A nanobody against a heavy-metal-associated domain

Our target was a heavy-metal-associated domain-containing protein from Bacteroidales. The site took in parts of its helices, strands and connecting loops.

Target sequence: MKFKTNAKCMGCVGAIRNALSEIAPAEKWQFDLNSPDRVMEYTGTDADDALAEKVIAIIEQAGFKAERL

Starting nanobody: QVQLVESGGGLVQPGGSLRLSCAASGFTESVSFYAWFRQAPGKEREGVSWLFLKIDFTTYVDSVKDRFTISRHNANNTVYLQMNMLKPEDTAIYYCAAFPLDADSFDPDDSEYWGQGTQVTVSS

This is the structural model for those sequences.
């Protein structure tokens, strides 16, 4: 499952992974900072709509923006 | 609008230490995170350290990890970069940057909240 974010920098990736660590370890959150949407991908097999909403909420509480793609 | 003024740069021998200061003024309540960037001659500007205010989280580029420490003093709105065990490769102009809470992208190329920079030179 994929998300658009406003995280364009290396430090932003680290902050988002830290905030999402309660859901899954850092390696489950793959970032493509060179893509137009600064895409973040969750690679876990337990992805569903409820998880996607939780991910967005945690990212927004950390001070970033996210929306599901 | 946030104004940033860097200071504390200078000439130091390898293994030495410096502490950079970044005095922030203006609309500082609108800042999401502060960062230090550096640009060496002939190279692109690179991120060095980040301080995220909402989650009180700091992180560093691998090349400076365990040698540099970012911190902030709330009373005077000053961000510090403590640099220890300096190497010739750390020679650069160091820039403080502030990134706003409501930015559509935290792209360093889009940031308008840069300081003037302070020169750090590490040579024997």
């Amino acid at each position: 499952m994929k998300f658009k974010t406003n995280a364009k920098c290396m430090g932003c990736v680290g902050a988002i992974r830290n905030a999402l660590s309660e859901i899954a370890p850092a390696e489950k959150w793959q970032f493509d900072l060179n893509s137009p949407d600064r895409v973040m991908e969750y690679t876990g097999t337990d992805a569903d709509d409820a998880l996607a909403e939780k991910v967005i909420a945690i990212i927004e509480q950390a001070g970033f923006k996210a929306e599901r793609l | 609008q946030v104004q940033l003024v860097e200071s504390g740069g200078g000439l130091v021998q390898p293994g030495g230490s410096l502490r950079l200061s970044c005095a922030a003024s203006g609309f500082t309540e609108s800042v999401s995170f502060y960062a230090w960037f550096r640009q060496a001659p002939g190279k692109e500007r690179e991120g060095v350290s980040w301080l995220f205010l909402k989650i009180d989280f700091t992180t560093y580029v691998d090349s400076v990890k365990d040698r540099f420490t970012i911190s902030r003093h709330n009373a005077n709105n000053t961000v510090y970069l403590q640099m220890n065990m300096l190497k010739p490769e750390d020679t650069a102009i160091y820039y403080c940057a502030a990134f706003p809470l409501d930015a559509d992208s935290f792209d360093p190329d889009d940031s308008e909240y840069w300081g003037q920079g302070t020169q750090v030179t590490v040579s024997s």

On the target, the site comprised much of K4 to N18 and E60 to E67, along with P36 and R38. The nanobody began with F33 of CDR1 against target C9 and C12, CDR2 along the neighbouring helix, and CDR3 around target N6, K8, F64 and K65. Numbering is sequential along each chain, without an antibody scheme.

Every structure and outcome here was computed, and none came from an experiment. Each design was built from, and compared with, the best one so far, which I'll call the parent.

Design 1. Let's talk about K54->R, which left predicted binding about the same. In CDR2, the lysine only grazed target A62 and G63, and arginine added an equally faint touch on Q61. One long, positive side chain replaced another with little new contact, and the parent stayed.

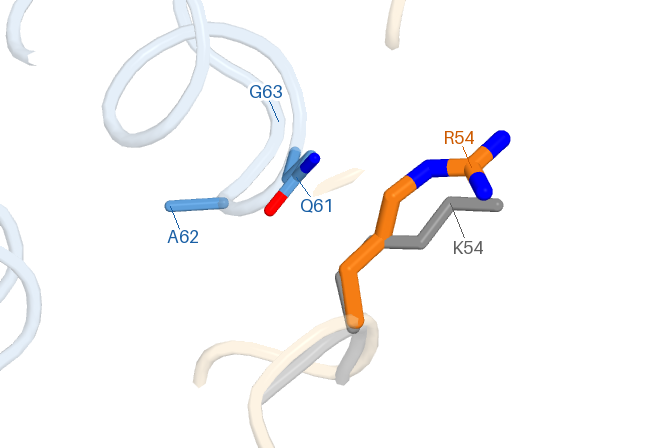
K54->R near target Q61, A62 and G63, with the old side chain gray, the new one orange and target residues blue. Each close-up shows one of several predicted models, with close polar atoms joined by dashes; the description keeps to bonds found in a majority of the models.

Design 2. The verdict on D104->N was a gain in predicted affinity. This CDR3 aspartate had formed a salt bridge with target K65, which the neutral asparagine only brushed. Elsewhere, binder S105 gained a backbone hydrogen bond to target N6, and binder F106 reached target K4 and T5. Giving up the salt bridge may have let the loop settle more favorably. This became the parent.

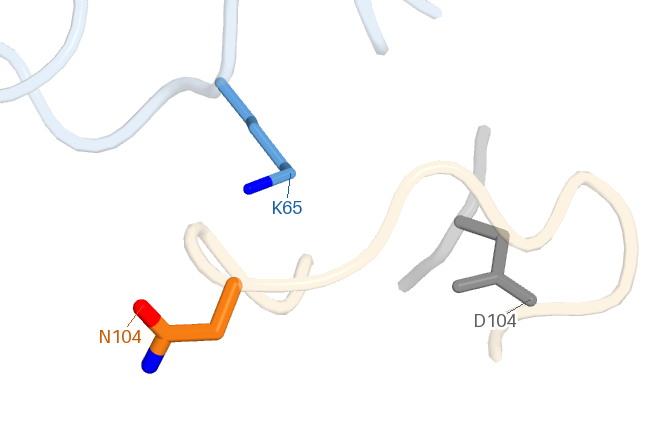
D104->N beside target K65, with the old binder laid onto the new pose.

Design 3. From A103->E, no real effect on affinity was expected. Both side chains at this CDR3 position rested against target G63. Binder F106 gained a backbone hydrogen bond to target R38, to no evident advantage, and the parent was kept.

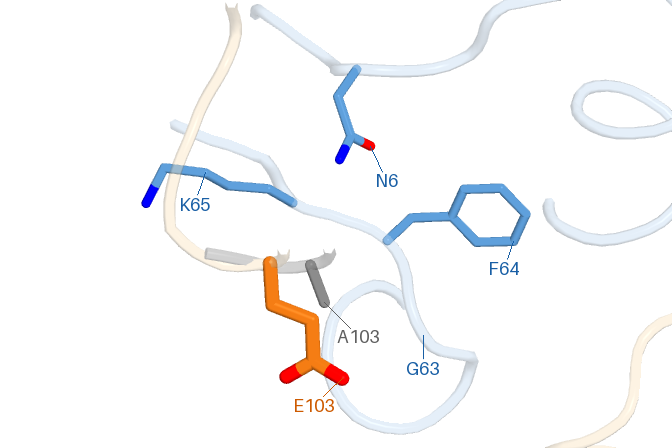
A103->E with target N6, G63, F64 and K65.

Design 4. With D102->S, S105->V, F106->R and E112->D in CDR3, the binder was predicted to underperform the parent. F106 had lain across target K4 to N6 and K65 to E67; arginine instead put a positive charge near target K4. Binder positions 102 and 105 lost their backbone hydrogen bonds to target N6, as did D110 to target K8. V105 met target K65, and D112 preserved the salt bridge to K8. Repulsion plausibly contributed, but no substitution was isolated.

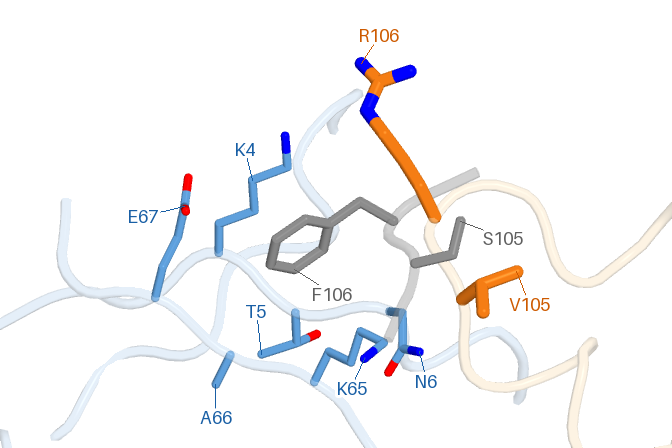
F106->R and S105->V with target K4 to N6 and K65 to E67.

Design 5. Now take L101->A, which badly hurt predicted binding. The CDR3 leucine had pressed against target F64, whereas alanine scarcely reached N6 and G63. The pose shifted, and although new contacts appeared, binder F33, S105 and F106 lost theirs with target C9, N6 and K4, respectively. Leucine's nonpolar bulk probably helped position the wider interface.

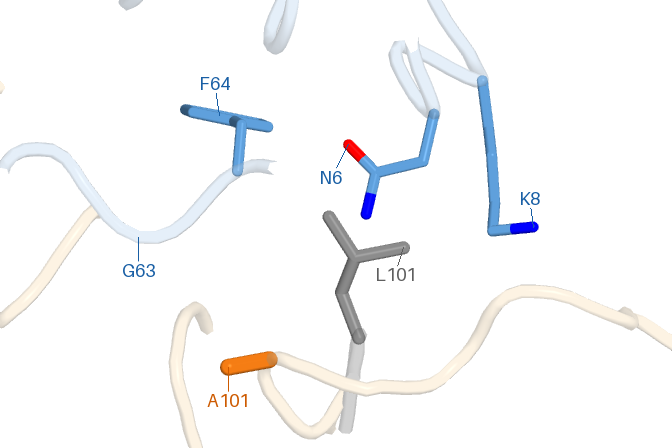
L101->A with target N6, K8, G63 and F64.

Design 6. For W50->F, F52->V, K54->H and A103->N, the call was sharply reduced predicted affinity. In the parent's CDR2, W50 had covered target C9 and G11, and F52 had covered G11, C12, A15 and F64. The variant could not be placed reliably on the target. Shrinking both aromatics was a plausible cause, though inseparable from the other changes.

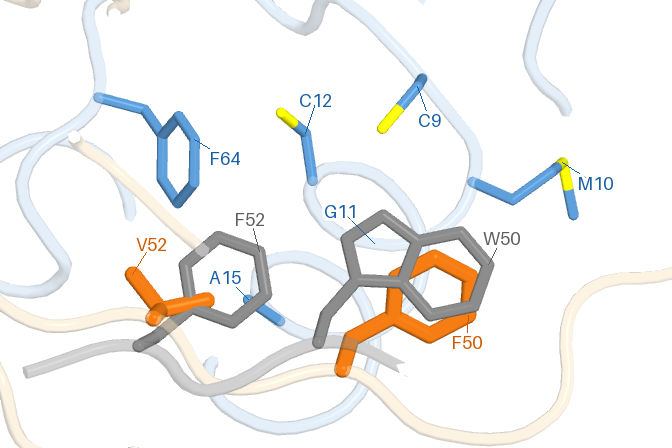
F52->V and W50->F with target C9 to C12, A15 and F64.

Design 7. The modelled effect of W50->I, T59->L, A103->G and D110->T on affinity was strongly detrimental. Binder W50 and T59 had both leaned on target G11, A103 had met target G63, and D110 had made a backbone hydrogen bond to target K8. With CDR2 and CDR3 altered together, no dependable pose emerged to show which change mattered.

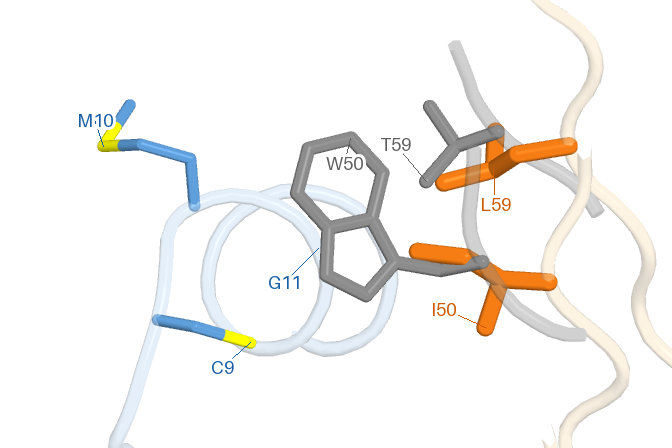
W50->I and T59->L with target C9, M10 and G11.

Design 8. Carrying W50->F alone, the binder fell short of the parent in predicted binding. Phenylalanine met target C9 and G11 just as tryptophan had, so the contacts did not explain the drop. Perhaps the larger ring system better covered the backbone that a glycine leaves exposed.

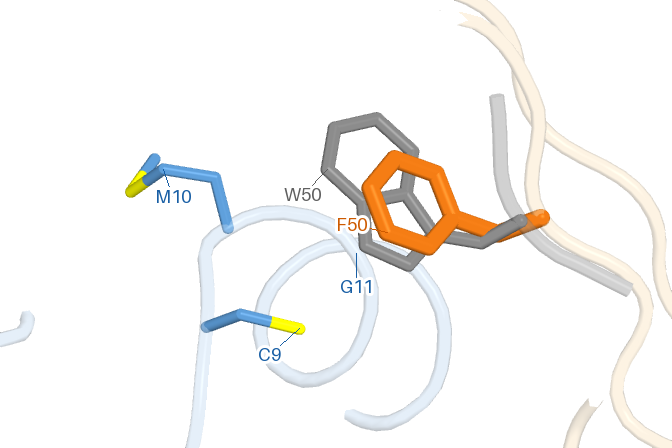
W50->F with target C9, M10 and G11.

Design 9. Let's turn to W50->S, which was predicted to weaken binding severely. A small polar side chain replaced the broad ring over target C9 and G11, and no trustworthy complex resulted. Since phenylalanine had cost less, I infer that this position benefited from a large aromatic face.

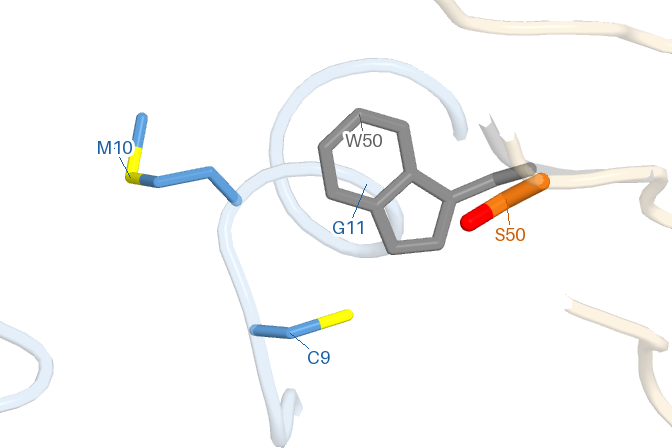
W50->S with target C9, M10 and G11.

Design 10. The reading for F52->Y, L101->H, S105->I and F106->M was a large loss of computed affinity. Binder F52 and L101 had shared target F64, S105 had bonded to target N6, and F106 had spanned the target's strands. The new arrangement was too uncertain to interpret. Added polarity around F64 was one possible cause among several.

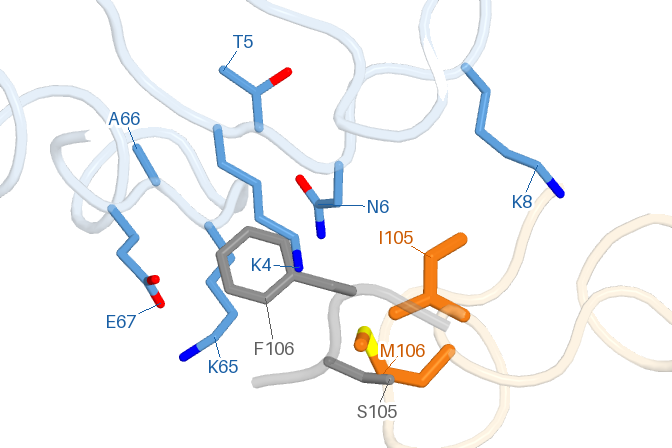
F106->M and S105->I near target K4 to N6 and K65 to E67, with the variant laid onto the parent's pose.

Design 11. The expected effect of L101->Y, A103->V, S105->A and D110->R was a steep fall in affinity. These CDR3 positions had contacted target F64, G63, N6 and K8, respectively, and the variant found no convincing pose. Tyrosine may have crowded F64, or arginine may have repelled K8, but neither was tried alone.

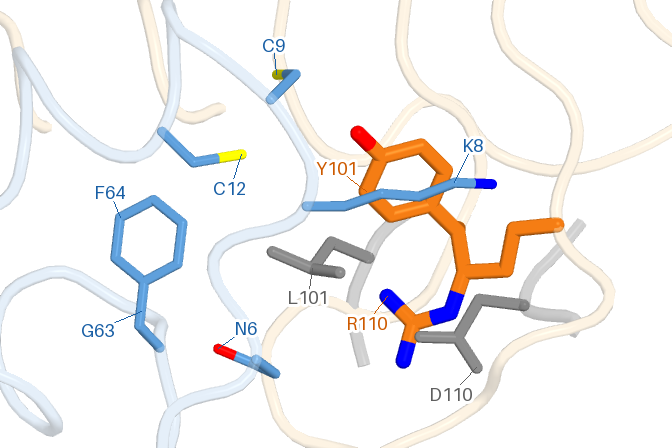
D110->R and L101->Y with target N6, K8, C9, C12, G63 and F64.

Design 12. Given K54->R, A103->E, P108->V and S111->P, the binder was predicted to outperform the parent. Where lysine had only skimmed the surface, R54 hydrogen-bonded to the backbone of target E60 and rested on G63. In CDR3, V108 turned a glancing contact with target R38 into a close one. E103 and P111 touched the target lightly, and binder F106 lost its contact with target N6. The first two substitutions had each been neutral alone, so the gain may have come from the other two or from the combination. All four passed into the new parent.

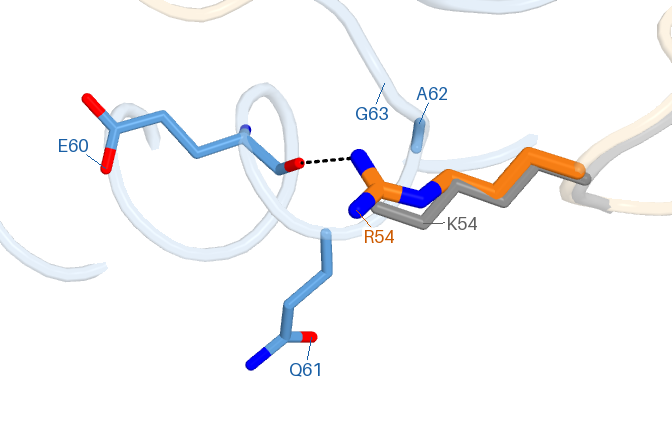
K54->R with target E60, Q61, A62 and G63.

Design 13. Consider F33->V, F52->I, F106->L and V108->Q, which greatly harmed predicted binding. Aromatic rings in all three CDRs, previously against the target's cysteines, helix and strands, gave way to smaller aliphatic groups, while the valine against target R38 became polar. No reliable pose remained. Lost aromatic surface was a reasonable suspect, though no single position could be blamed.

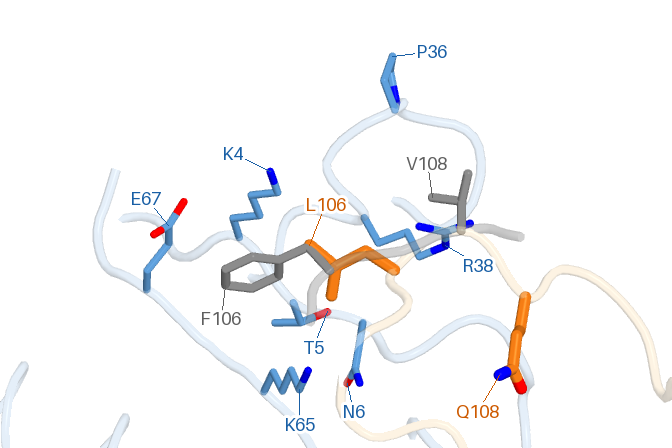
F106->L and V108->Q with target K4 to N6, P36, R38, K65 and E67.

Design 14. The verdict on F106->H was much lower predicted affinity. Phenylalanine had covered target K4, T5 and K65 to E67, while histidine merely grazed K8. Binder W50 also left target M10, and R54 and D102 lost their hydrogen bonds to target E60 and N6. Even charged residues offer nonpolar stems, and the smaller, more polar ring apparently suited that surface poorly.

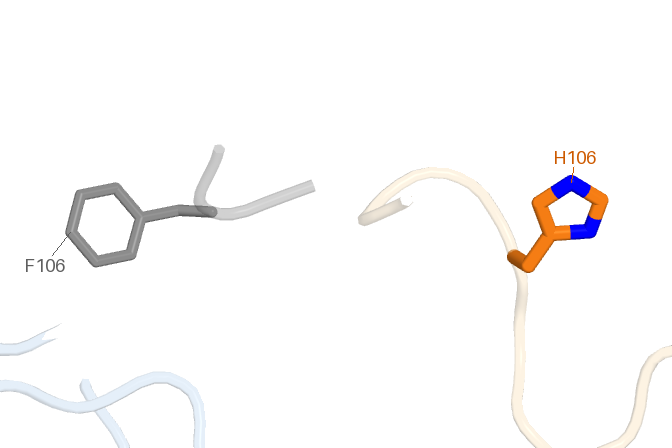
F106->H, with the old binder laid onto the new pose and no target residue close enough to draw.

Design 15. The computed effect of L101->H on affinity was highly unfavorable. Leucine had nestled against target K8 and F64; histidine instead lay on G63 and hydrogen-bonded to its backbone. Meanwhile, target K8 lost its hydrogen bond with binder D110 and its salt bridge with E112, and binder R54 let go of target E60. The new bond seemingly could not replace leucine's nonpolar fit.

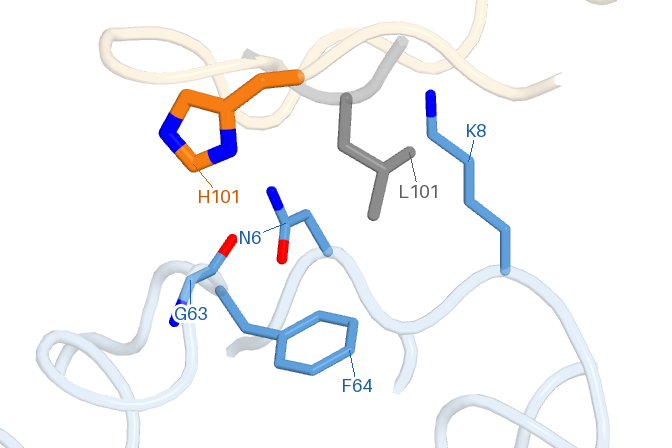
L101->H with target N6, K8, G63 and F64.

Design 16. With I55->P, F57->E, S105->V and F106->Q, the binder trailed far behind the parent in predicted binding. In CDR2, I55 had touched target A62, and F57 had lain along G14, A15 and N18. The variant had no credible placement. Proline could have distorted CDR2, and replacing both phenylalanines with polar residues probably removed useful surface, but these effects were not separated.

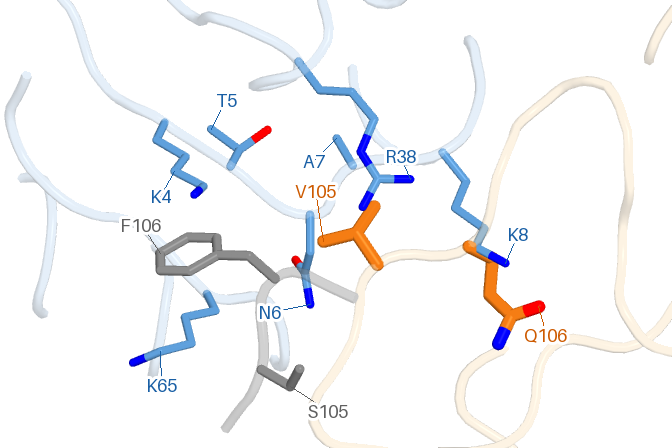
F106->Q and S105->V near target K4 to K8, R38 and K65, with the variant laid onto the parent's pose.

Design 17. Let's look at F33->V, R54->K, N104->E and F106->W, which made predicted binding far worse. W106 kept the strand contacts and added a backbone hydrogen bond to target R38, while E104 only brushed target K65. But V33 lost the target's cysteines, and K54 lost the bond to target E60. Other contacts changed too: binder D107 gained a salt bridge to R38, while L101, D102 and V108 lost contacts with target K8, N6 and R38, respectively. The losses apparently outweighed the gains, leaving tryptophan's own effect unknown.

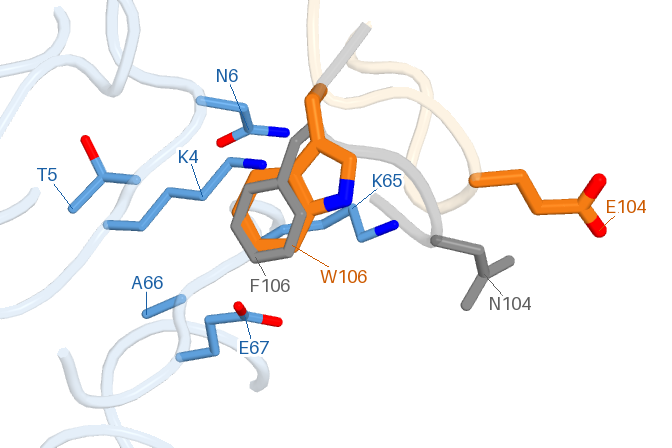
F106->W and N104->E with target K4 to N6 and K65 to E67.

Design 18. For I55->L, F57->P, L101->D and E103->Y, the call was a major reduction in modelled affinity. The binder gave up its ring against target G14, A15 and N18 and its leucine against K8 and F64, and its position became uncertain. Proline in CDR2 or a charge beside target F64 could each have contributed.

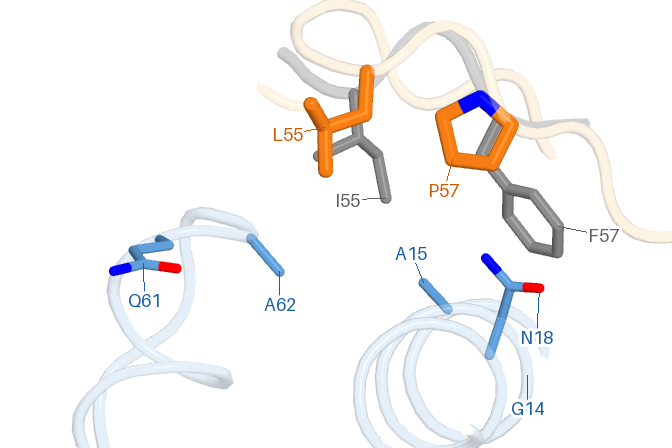
I55->L and F57->P near target G14, A15, N18, Q61 and A62, with the variant laid onto the parent's pose.

The best overall was design 12, carrying K54->R, A103->E, D104->N, P108->V and S111->P. Its predicted binding was far better than that of the starting nanobody, with moderate confidence in the modelled interface.

Final sequence: QVQLVESGGGLVQPGGSLRLSCAASGFTESVSFYAWFRQAPGKEREGVSWLFLRIDFTTYVDSVKDRFTISRHNANNTVYLQMNMLKPEDTAIYYCAAFPLDENSFDVDDPEYWGQGTQVTVSS

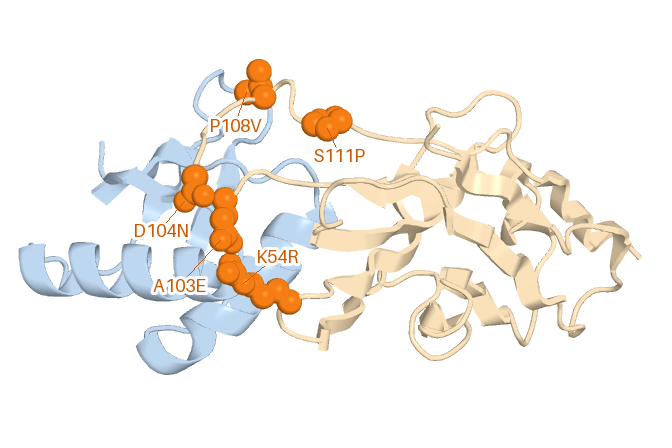
The whole final complex, with the target pale blue, the binder pale orange and side chains that differ from the start as orange spheres.

So what did this target want? The predictions favored a nonpolar core: a broad tryptophan at binder position 50 over target C9 to G11, leucine at 101 against target K8 and F64, and phenylalanine at 106 across the target's strands. Single substitutions supported each of these. Binder F33, F52 and F57 added aromatic cover over the cysteines and helix, though they were only changed in groups.

Around that core, the predictions favored neutral asparagine over aspartate at binder position 104, and R54, E103, V108 and P111 as a set. The favored model also kept backbone hydrogen bonds from CDR3 to target N6 and K8, with an acidic residue at 112 facing K8. The predictions argued against smaller or more polar side chains at 50, 101 and 106 and, more tentatively, against positive charge near target K4 or K8 and proline in CDR2.